Biochemist: A phenylalanine sits among the loops of this site on a BPSL0067 family protein from the Telluria group.

The target sequence is: MSYVYSDARKLELKDKIGDFECVTLIRHFTRAPNTAAWREGAKVLGNKNLAEGTAVATFVDGKWPGKAHGNHSAFYLGQVSDGIYLLDQWPNMETKQKISKRFIRSLGKDKKGNCIRPTENADAYSVIE

The starting minibinder, 68 residues long, is: QPLTEDERITKFYYNLYKLLWKFKREGNKGPLTEETKKEIREIAKKYDYDEEKTLRLAARKLDAINAQ

Predicted complex (target, then binder):
Amino acid sequence: MSYVYSDARKLELKDKIGDFECVTLIRHFTRAPNTAAWREGAKVLGNKNLAEGTAVATFVDGKWPGKAHGNHSAFYLGQVSDGIYLLDQWPNMETKQKISKRFIRSLGKDKKGNCIRPTENADAYSVIE
Amino acid sequence: QPLTEDERITKFYYNLYKLLWKFKREGNKGPLTEETKKEIREIAKKYDYDEEKTLRLAARKLDAINAQ
């Protein structure tokens, strides 16, 4: 079961909400549970059937880890062959003034099979279930 | 005109994060100085948040900022 906010594109350039954390955006506009309940669904990149506004995140071993950093969540807005469009927020006022769209590219994996710079890497995002 | 609930929350977090990122840019990693704690208490008071809970929140957010 995925979580979708079909009006996600209407949030572009709106003021950030709540505590400005990325997960707060997802939970405010969907029925997504707290992050301890999030599980990794289908990979985003290459999934052409994925609806605009689907909630997506990075995961560690199929789960959202309990530590305070290193993972990210967003609304999916589309993809091309080498990257995806995300709609998100985060706390840093110098780098993210508003809820806004960004494009991130496929950066691949390191020798151990871990996605390089996962929060900035299209390969690292999966559907939140 | 009084702030809506959403506006109050947004302005609270905006001012809190603005202060914490300034603290970091000035080369500080923690603990929060008494001067900075005073500013945090003033933000909490202005937006009707508990001062002690806001200080604890600020410390947690600073730790997250420093871990980046």
């Amino acid at each position: 079961m995925s979580y979708v906010y079909s009006d996600a594109r209407k949030l572009e350039l709106k003021d950030k909400i709540g505590d400005f954390e990325c997960v707060t955006l997802i939970r405010h506009f969907t029925r997504a549970p707290n992050t301890a309940a999030w599980r990794e669904g289908a990979k985003v990149l290459g999934n052409k059937n994925l609806a605009e506004g689907t909630a997506v995140a990075t995961f560690v071993d199929g789960k959202w880890p309990g530590k305070a950093h290193g993972n990210h969540s967003a609304f999916y807005l589309g993809q091309v062959s080498d990257g995806i469009y995300l709609l998100d927020q985060w706390p840093n006022m110098e780098t993210k003034q508003k809820i806004s769209k960004r494009f991130i590219r496929s950066l691949g994996k390191d020798k151990k099979g871990n996605c390089i710079r996962p929060t900035e890497n299209a390969d690292a995002y999966s559907v939140i279930e | 005109q009084p702030l809506t609930e959403d506006e109050r929350i947004t302005k609270f977090y905006y001012n809190l994060y603005k202060l914490l990122w300034k603290f970091k840019r000035e080369g500080n990693k923690g603990p929060l100085t008494e001067e900075t704690k005073k500013e945090i208490r003033e933000i909490a008071k202005k937006y009707d948040y508990d001062e002690e809970k806001t200080l604890r929140l600020a410390a947690r957010k600073l730790d997250a900022i420093n871990a980046q």

How do they meet?

Structural biologist: That residue is the target's Phe20, and Thr10, Tyr13, Tyr14 and Tyr17 of the binder's first helix gather around it. Every structure and outcome here comes from computation, and none from measurement.

Biochemist: The first mutant changes the binder's Ile9 to Gln, Tyr14 to Lys, Trp21 to Met and Ala67 to Tyr. What happens?

Structural biologist: It is disfavored by the calculation, so the starting design stays. Originally, Ile9 rests on the target's Gly18, Tyr14 on Phe20 and Met93, Trp21 on Asn92, and Ala67 on His69. The mutant has no reliable placement, and no single substitution can be blamed.

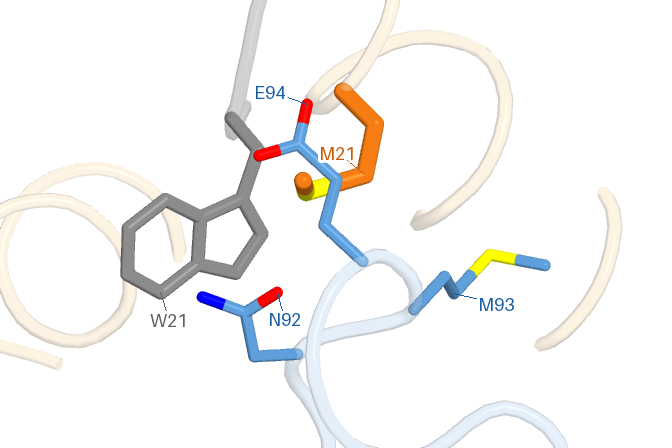
Trp21 to Met near target Asn92, Met93 and Glu94, with the old side chain gray, the new one orange and target residues blue. These views use one predicted model apiece and draw its polar contacts as dashes; a bond that most other predictions lack is treated as absent in the text.

Biochemist: What about Thr10 to Asn?

Structural biologist: Computed binding goes up, making this the best design so far. Asn keeps threonine's contact with target Phe20 and adds a hydrogen bond to the backbone of target Lys16. Its amide probably reaches a partner that the shorter hydroxyl side chain cannot.

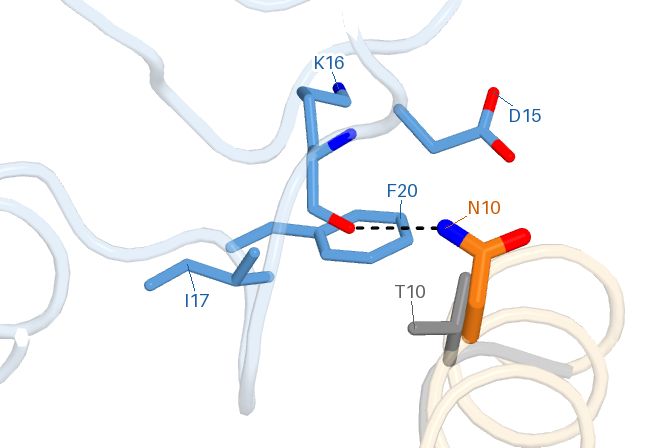
Thr10 to Asn beside target Asp15, Lys16 and Phe20.

Biochemist: And Glu39 to Gln, in the second helix?

Structural biologist: The calculation is essentially indifferent, and the substitution is not kept. Neither residue steadily contacts the target. Binder Asn10 loses its packing against target Phe20, at no apparent cost.

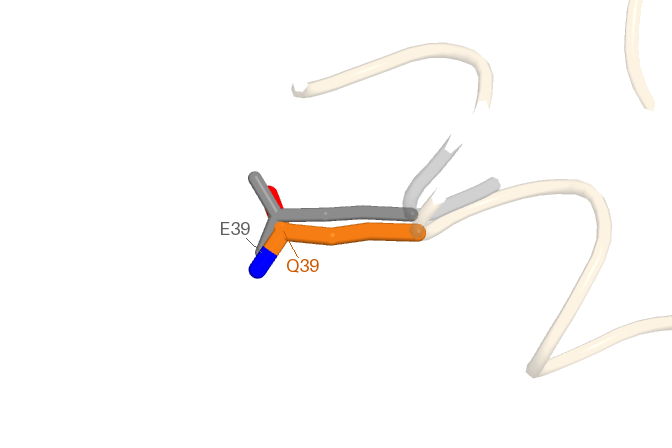
Glu39 to Gln, with no target residue close enough to draw.

Biochemist: Suppose Asp6 to Glu, Thr54 to Ser, Asn66 to Arg and Ala67 to Gln come together?

Structural biologist: That mutant is superior by the score, and all four carry forward. In the third helix, Ala67 only grazes target His69, whereas the longer, polar Gln67 hydrogen-bonds to it. Glu6 brushes target His28, and positions 54 and 66 have no lasting contact before or after. The new bond may help, but its contribution is not isolated.

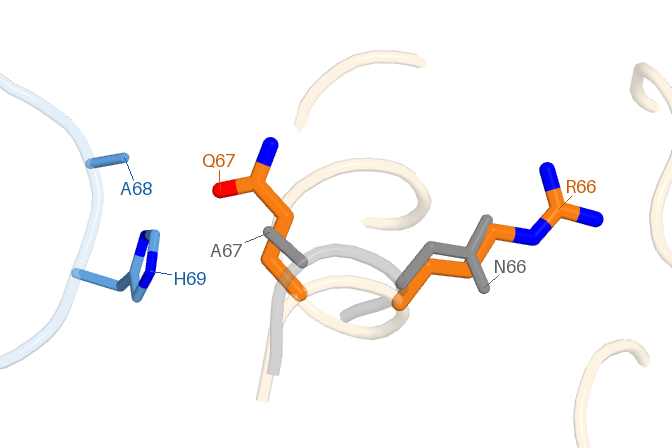
Ala67 to Gln and Asn66 to Arg near target Ala68 and His69.

Biochemist: What does Pro2 to Lys do?

Structural biologist: It is predicted to be tolerated, without a gain, so Pro2 stays. Neither side chain engages the target from this loop near the binder's amino terminus.

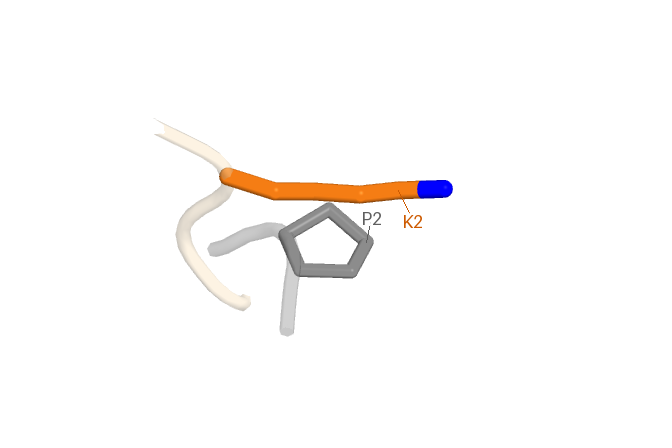
Pro2 to Lys, with no target residue within drawing range.

Biochemist: How about Ile9 to His, Asn10 to Met, Tyr14 to Ile and Lys61 to His?

Structural biologist: Computed binding goes down sharply, and the mutant is dropped. The old residues supply packing on the target's Asp15, Gly18, Phe20 and Met93, the bond to its Lys16 backbone, and salt bridges from binder Lys61 to its Asp19 and Glu21. Met lacks an amide and His is mostly uncharged, which may matter, but no trustworthy complex emerges to check.

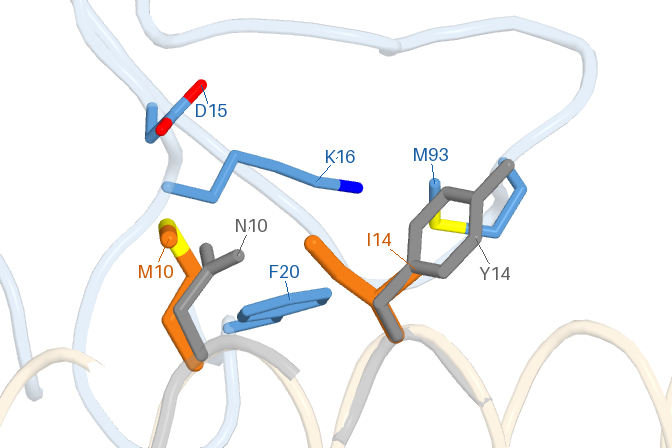
Asn10 to Met and Tyr14 to Ile, laid onto the earlier design's pose, with target Asp15, Lys16, Phe20 and Met93.

Biochemist: And Asn10 to Asp alone?

Structural biologist: This is predicted to be severely damaging, so Asn10 remains. The binder no longer settles into a clear position. Asp has nearly the shape of Asn, but its carboxylate cannot donate a hydrogen bond to the target's Lys16 backbone, and it brings negative charge near target Asp15. Either could explain the loss.

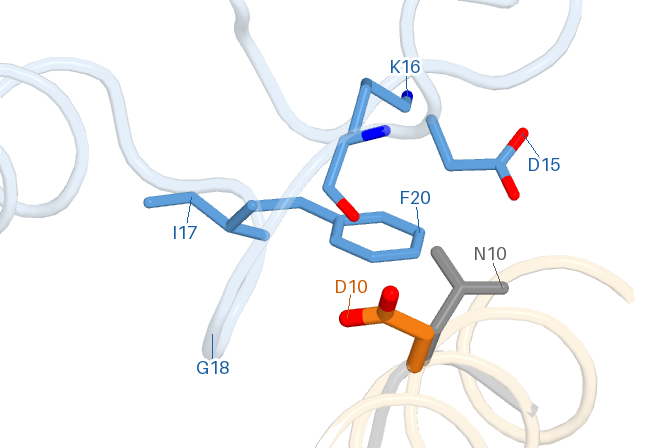
Asn10 to Asp, laid onto the earlier design's pose, with target Asp15, Lys16 and Phe20.

Biochemist: How does Tyr14 to Trp fare?

Structural biologist: It scores about level with the best design so far and is not adopted. Both rings lie against the target's Phe20 and Met93. The binder's Tyr17 and Lys18 gain packing on Met93, so there seems to be room for a larger ring but little reward.

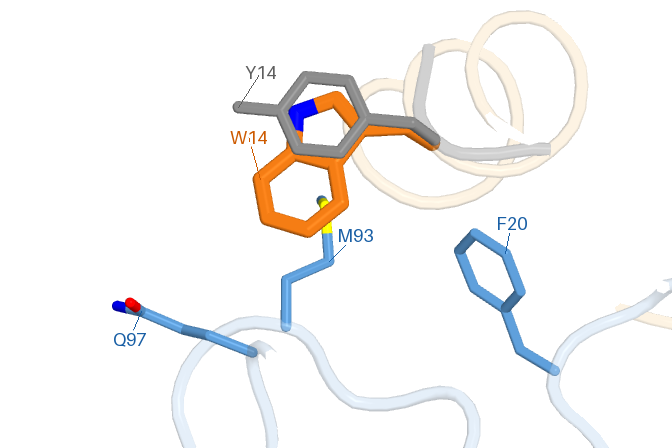
Tyr14 to Trp with target Phe20, Met93 and Gln97.

Biochemist: Take Glu6 to Asp, Ile9 to Val, Tyr17 to Phe and Lys18 to Arg. What is the result?

Structural biologist: The calculation strongly disfavors the set, and none is kept. Binder Tyr17 normally leans on target Phe20 and Pro91 and hydrogen-bonds to the backbone of target Asp19. Phe lacks the hydroxyl for that bond, and Val may fall short of target Gly18. Glu6 and Lys18 only skim the target's His28 and Met93. With no dependable model of the mutant complex, the cause stays open.

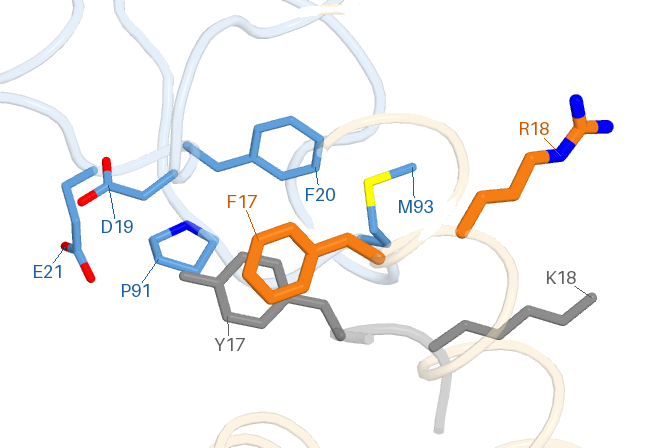
Tyr17 to Phe and Lys18 to Arg near target Asp19, Phe20, Pro91 and Met93.

Biochemist: What about Trp21 to Asn, further along the first helix?

Structural biologist: It is far inferior by the score, so Trp21 stays. The broad indole rests against target Asn92, while the small amide makes only glancing contact with target Asn92, Met93 and Glu94. That loop probably needs a large surface to cover it.

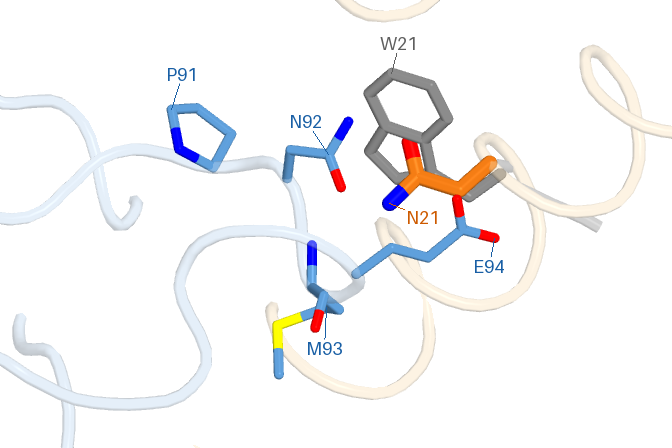
Trp21 to Asn beside target Pro91, Asn92, Met93 and Glu94.

Biochemist: And Ile9 to Tyr?

Structural biologist: Predicted binding falls steeply, and Ile9 is retained. Ile sits on target Gly18, which has no side chain and lets the helix approach its backbone. A long, rigid ring may not fit there, though the mutant's placement is too uncertain to show a clash.

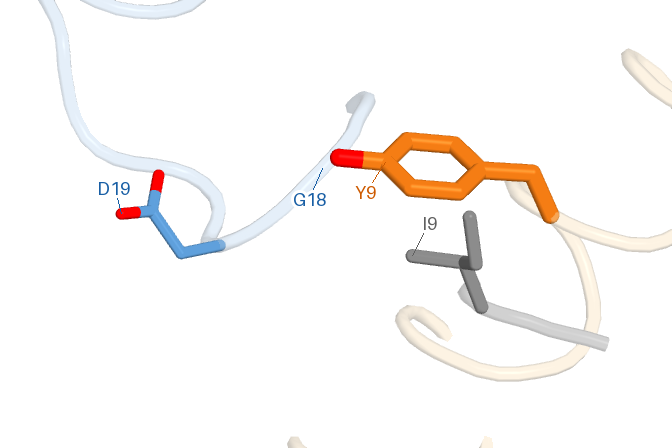
Ile9 to Tyr near target Gly18 and Asp19.

Biochemist: What happens with Tyr14 to Arg?

Structural biologist: It is predicted to be advantageous and gives the new best design so far. Arg still lies against target Phe20 and Met93. Binder Lys18 gains packing on target Met93 and binder Trp21 on target Pro91, while Gln67 loses its bond to target His69. Positive charge may suit this acidic site, but Arg14 shows no salt bridge, so the contacts explain the gain only partly.

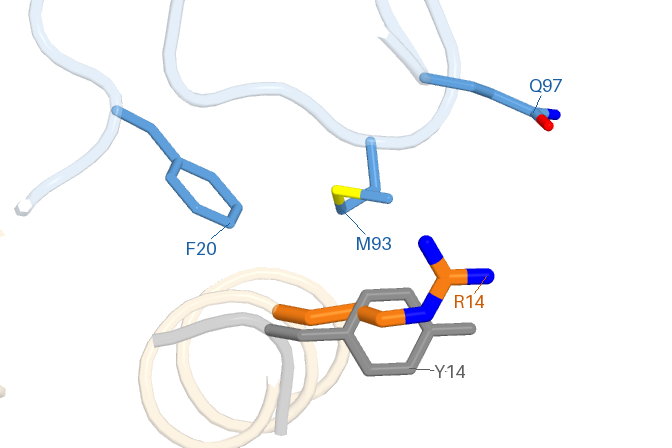
Tyr14 to Arg with target Phe20, Met93 and Gln97.

Biochemist: How about Asn10 to Met, Tyr17 to Ile, Lys18 to Leu and Arg25 to Tyr?

Structural biologist: They are heavily disfavored by the calculation and set aside. No convincing bound arrangement appears. The mutant gives up the side chains that bond to the target backbone at Lys16 and Asp19, the lysine against target Met93, and Arg25's salt bridge to target Glu94. Losing those polar anchors is a plausible cause.

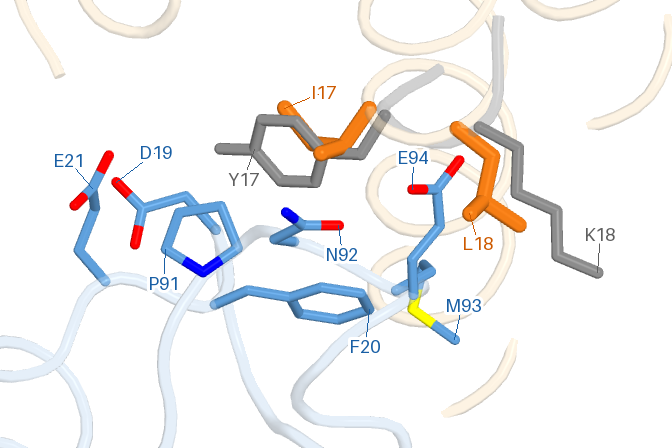
Tyr17 to Ile and Lys18 to Leu, laid onto the earlier design's pose, with target Asp19, Phe20, Pro91 and Met93.

Biochemist: And Ile9 to Tyr, Tyr17 to Ile, Trp21 to Thr and Arg25 to His?

Structural biologist: Computed binding drops a long way, leaving the best design so far unchanged. The old residues span the target's Gly18 to Phe20 stretch and its Pro91, Asn92 and Glu94, and the new ones cannot be placed with confidence. Ile9 to Tyr is already very unfavorable alone, so this says little about the others.

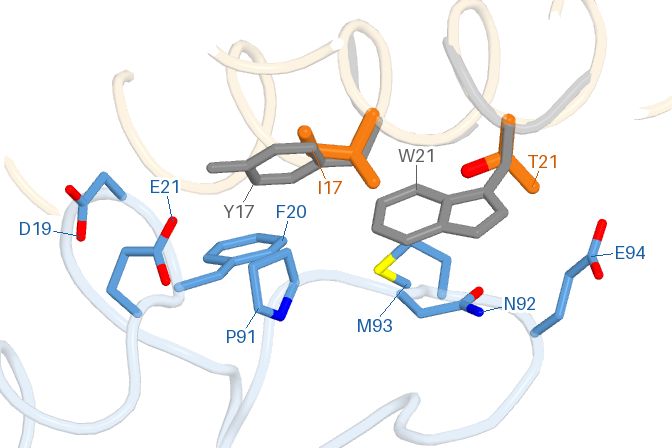
Tyr17 to Ile and Trp21 to Thr, laid onto the earlier design's pose, with target Asp19, Phe20, Pro91 and Asn92.

Biochemist: What does Tyr13 to Arg do?

Structural biologist: It is predicted to be highly damaging, and Tyr13 stays. The ring lies across the target's Gly18, Asp19 and Phe20, and with Arg the binder has no well-defined position. A flexible, charged chain presumably cannot replace that flat face.

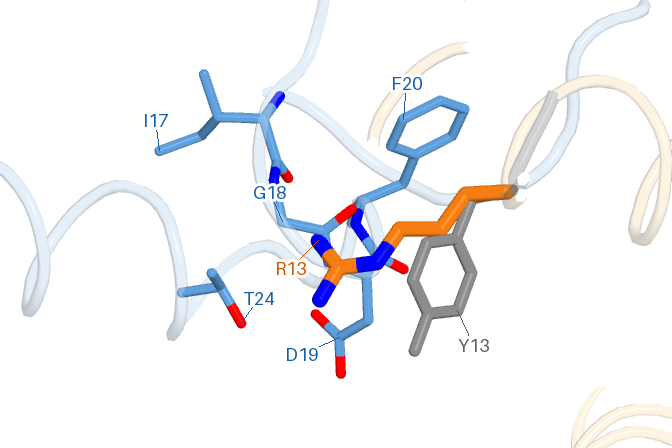
Tyr13 to Arg near target Gly18, Asp19 and Phe20.

Biochemist: What about Arg14 to Glu, Trp21 to Gln, Arg25 to Lys and Ser54 to Thr?

Structural biologist: That mutant is inferior by the score and is not kept. Glu14 still meets target Phe20 and Met93, and Lys25 preserves the salt bridge to target Glu94. Gln21 packs against target Asn92 and hydrogen-bonds to it and to the Met93 backbone, but lacks tryptophan's contact with Pro91. Position 54 stays out of the interface, and Gln67 gains packing on target His69. The missing indole or the charge reversal at 14 may outweigh the new bonds.

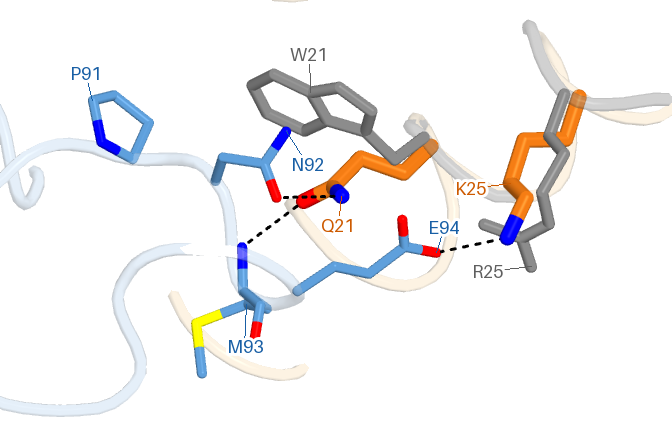
Trp21 to Gln and Arg25 to Lys beside target Pro91, Asn92, Met93 and Glu94.

Biochemist: Which design is best overall?

Structural biologist: The one carrying Asp6 to Glu, Thr10 to Asn, Tyr14 to Arg, Thr54 to Ser, Asn66 to Arg and Ala67 to Gln. It is far superior to the start by the score, and its interface is predicted with confidence.

Its sequence is: QPLTEEERINKFYRNLYKLLWKFKREGNKGPLTEETKKEIREIAKKYDYDEEKSLRLAARKLDAIRQQ

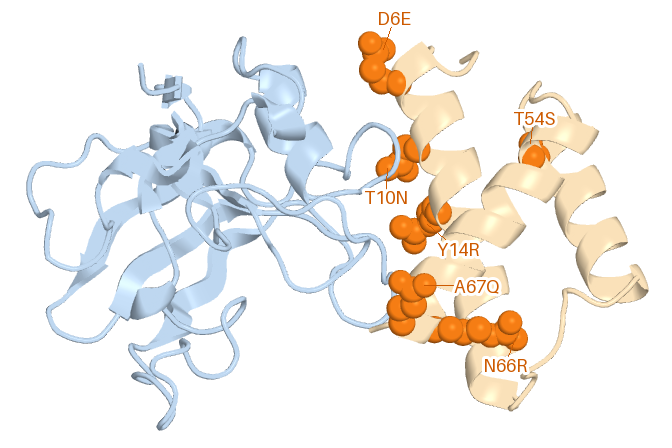
The final complex, with the target pale blue, the binder pale orange and side chains that differ from the start as orange spheres.

Biochemist: So what does this target want from a binder?

Structural biologist: The predictions favor one helix bridging the target's Phe20 loop and its Pro91 to Glu94 loop. On the binder, single substitutions support aliphatic Ile at 9, a neutral hydrogen-bonding amide at 10, a flat ring at 13 and a broad indole at 21. Position 14 accepts Tyr or Trp but does best with Arg. Tyr17's backbone bond, Lys18's packing and the salt bridges of Arg25 and Lys61 complete the modelled interface, though none is varied alone. The calculations argue against a bulky ring at 9, an acid at 10, Arg at 13 and a small polar residue at 21.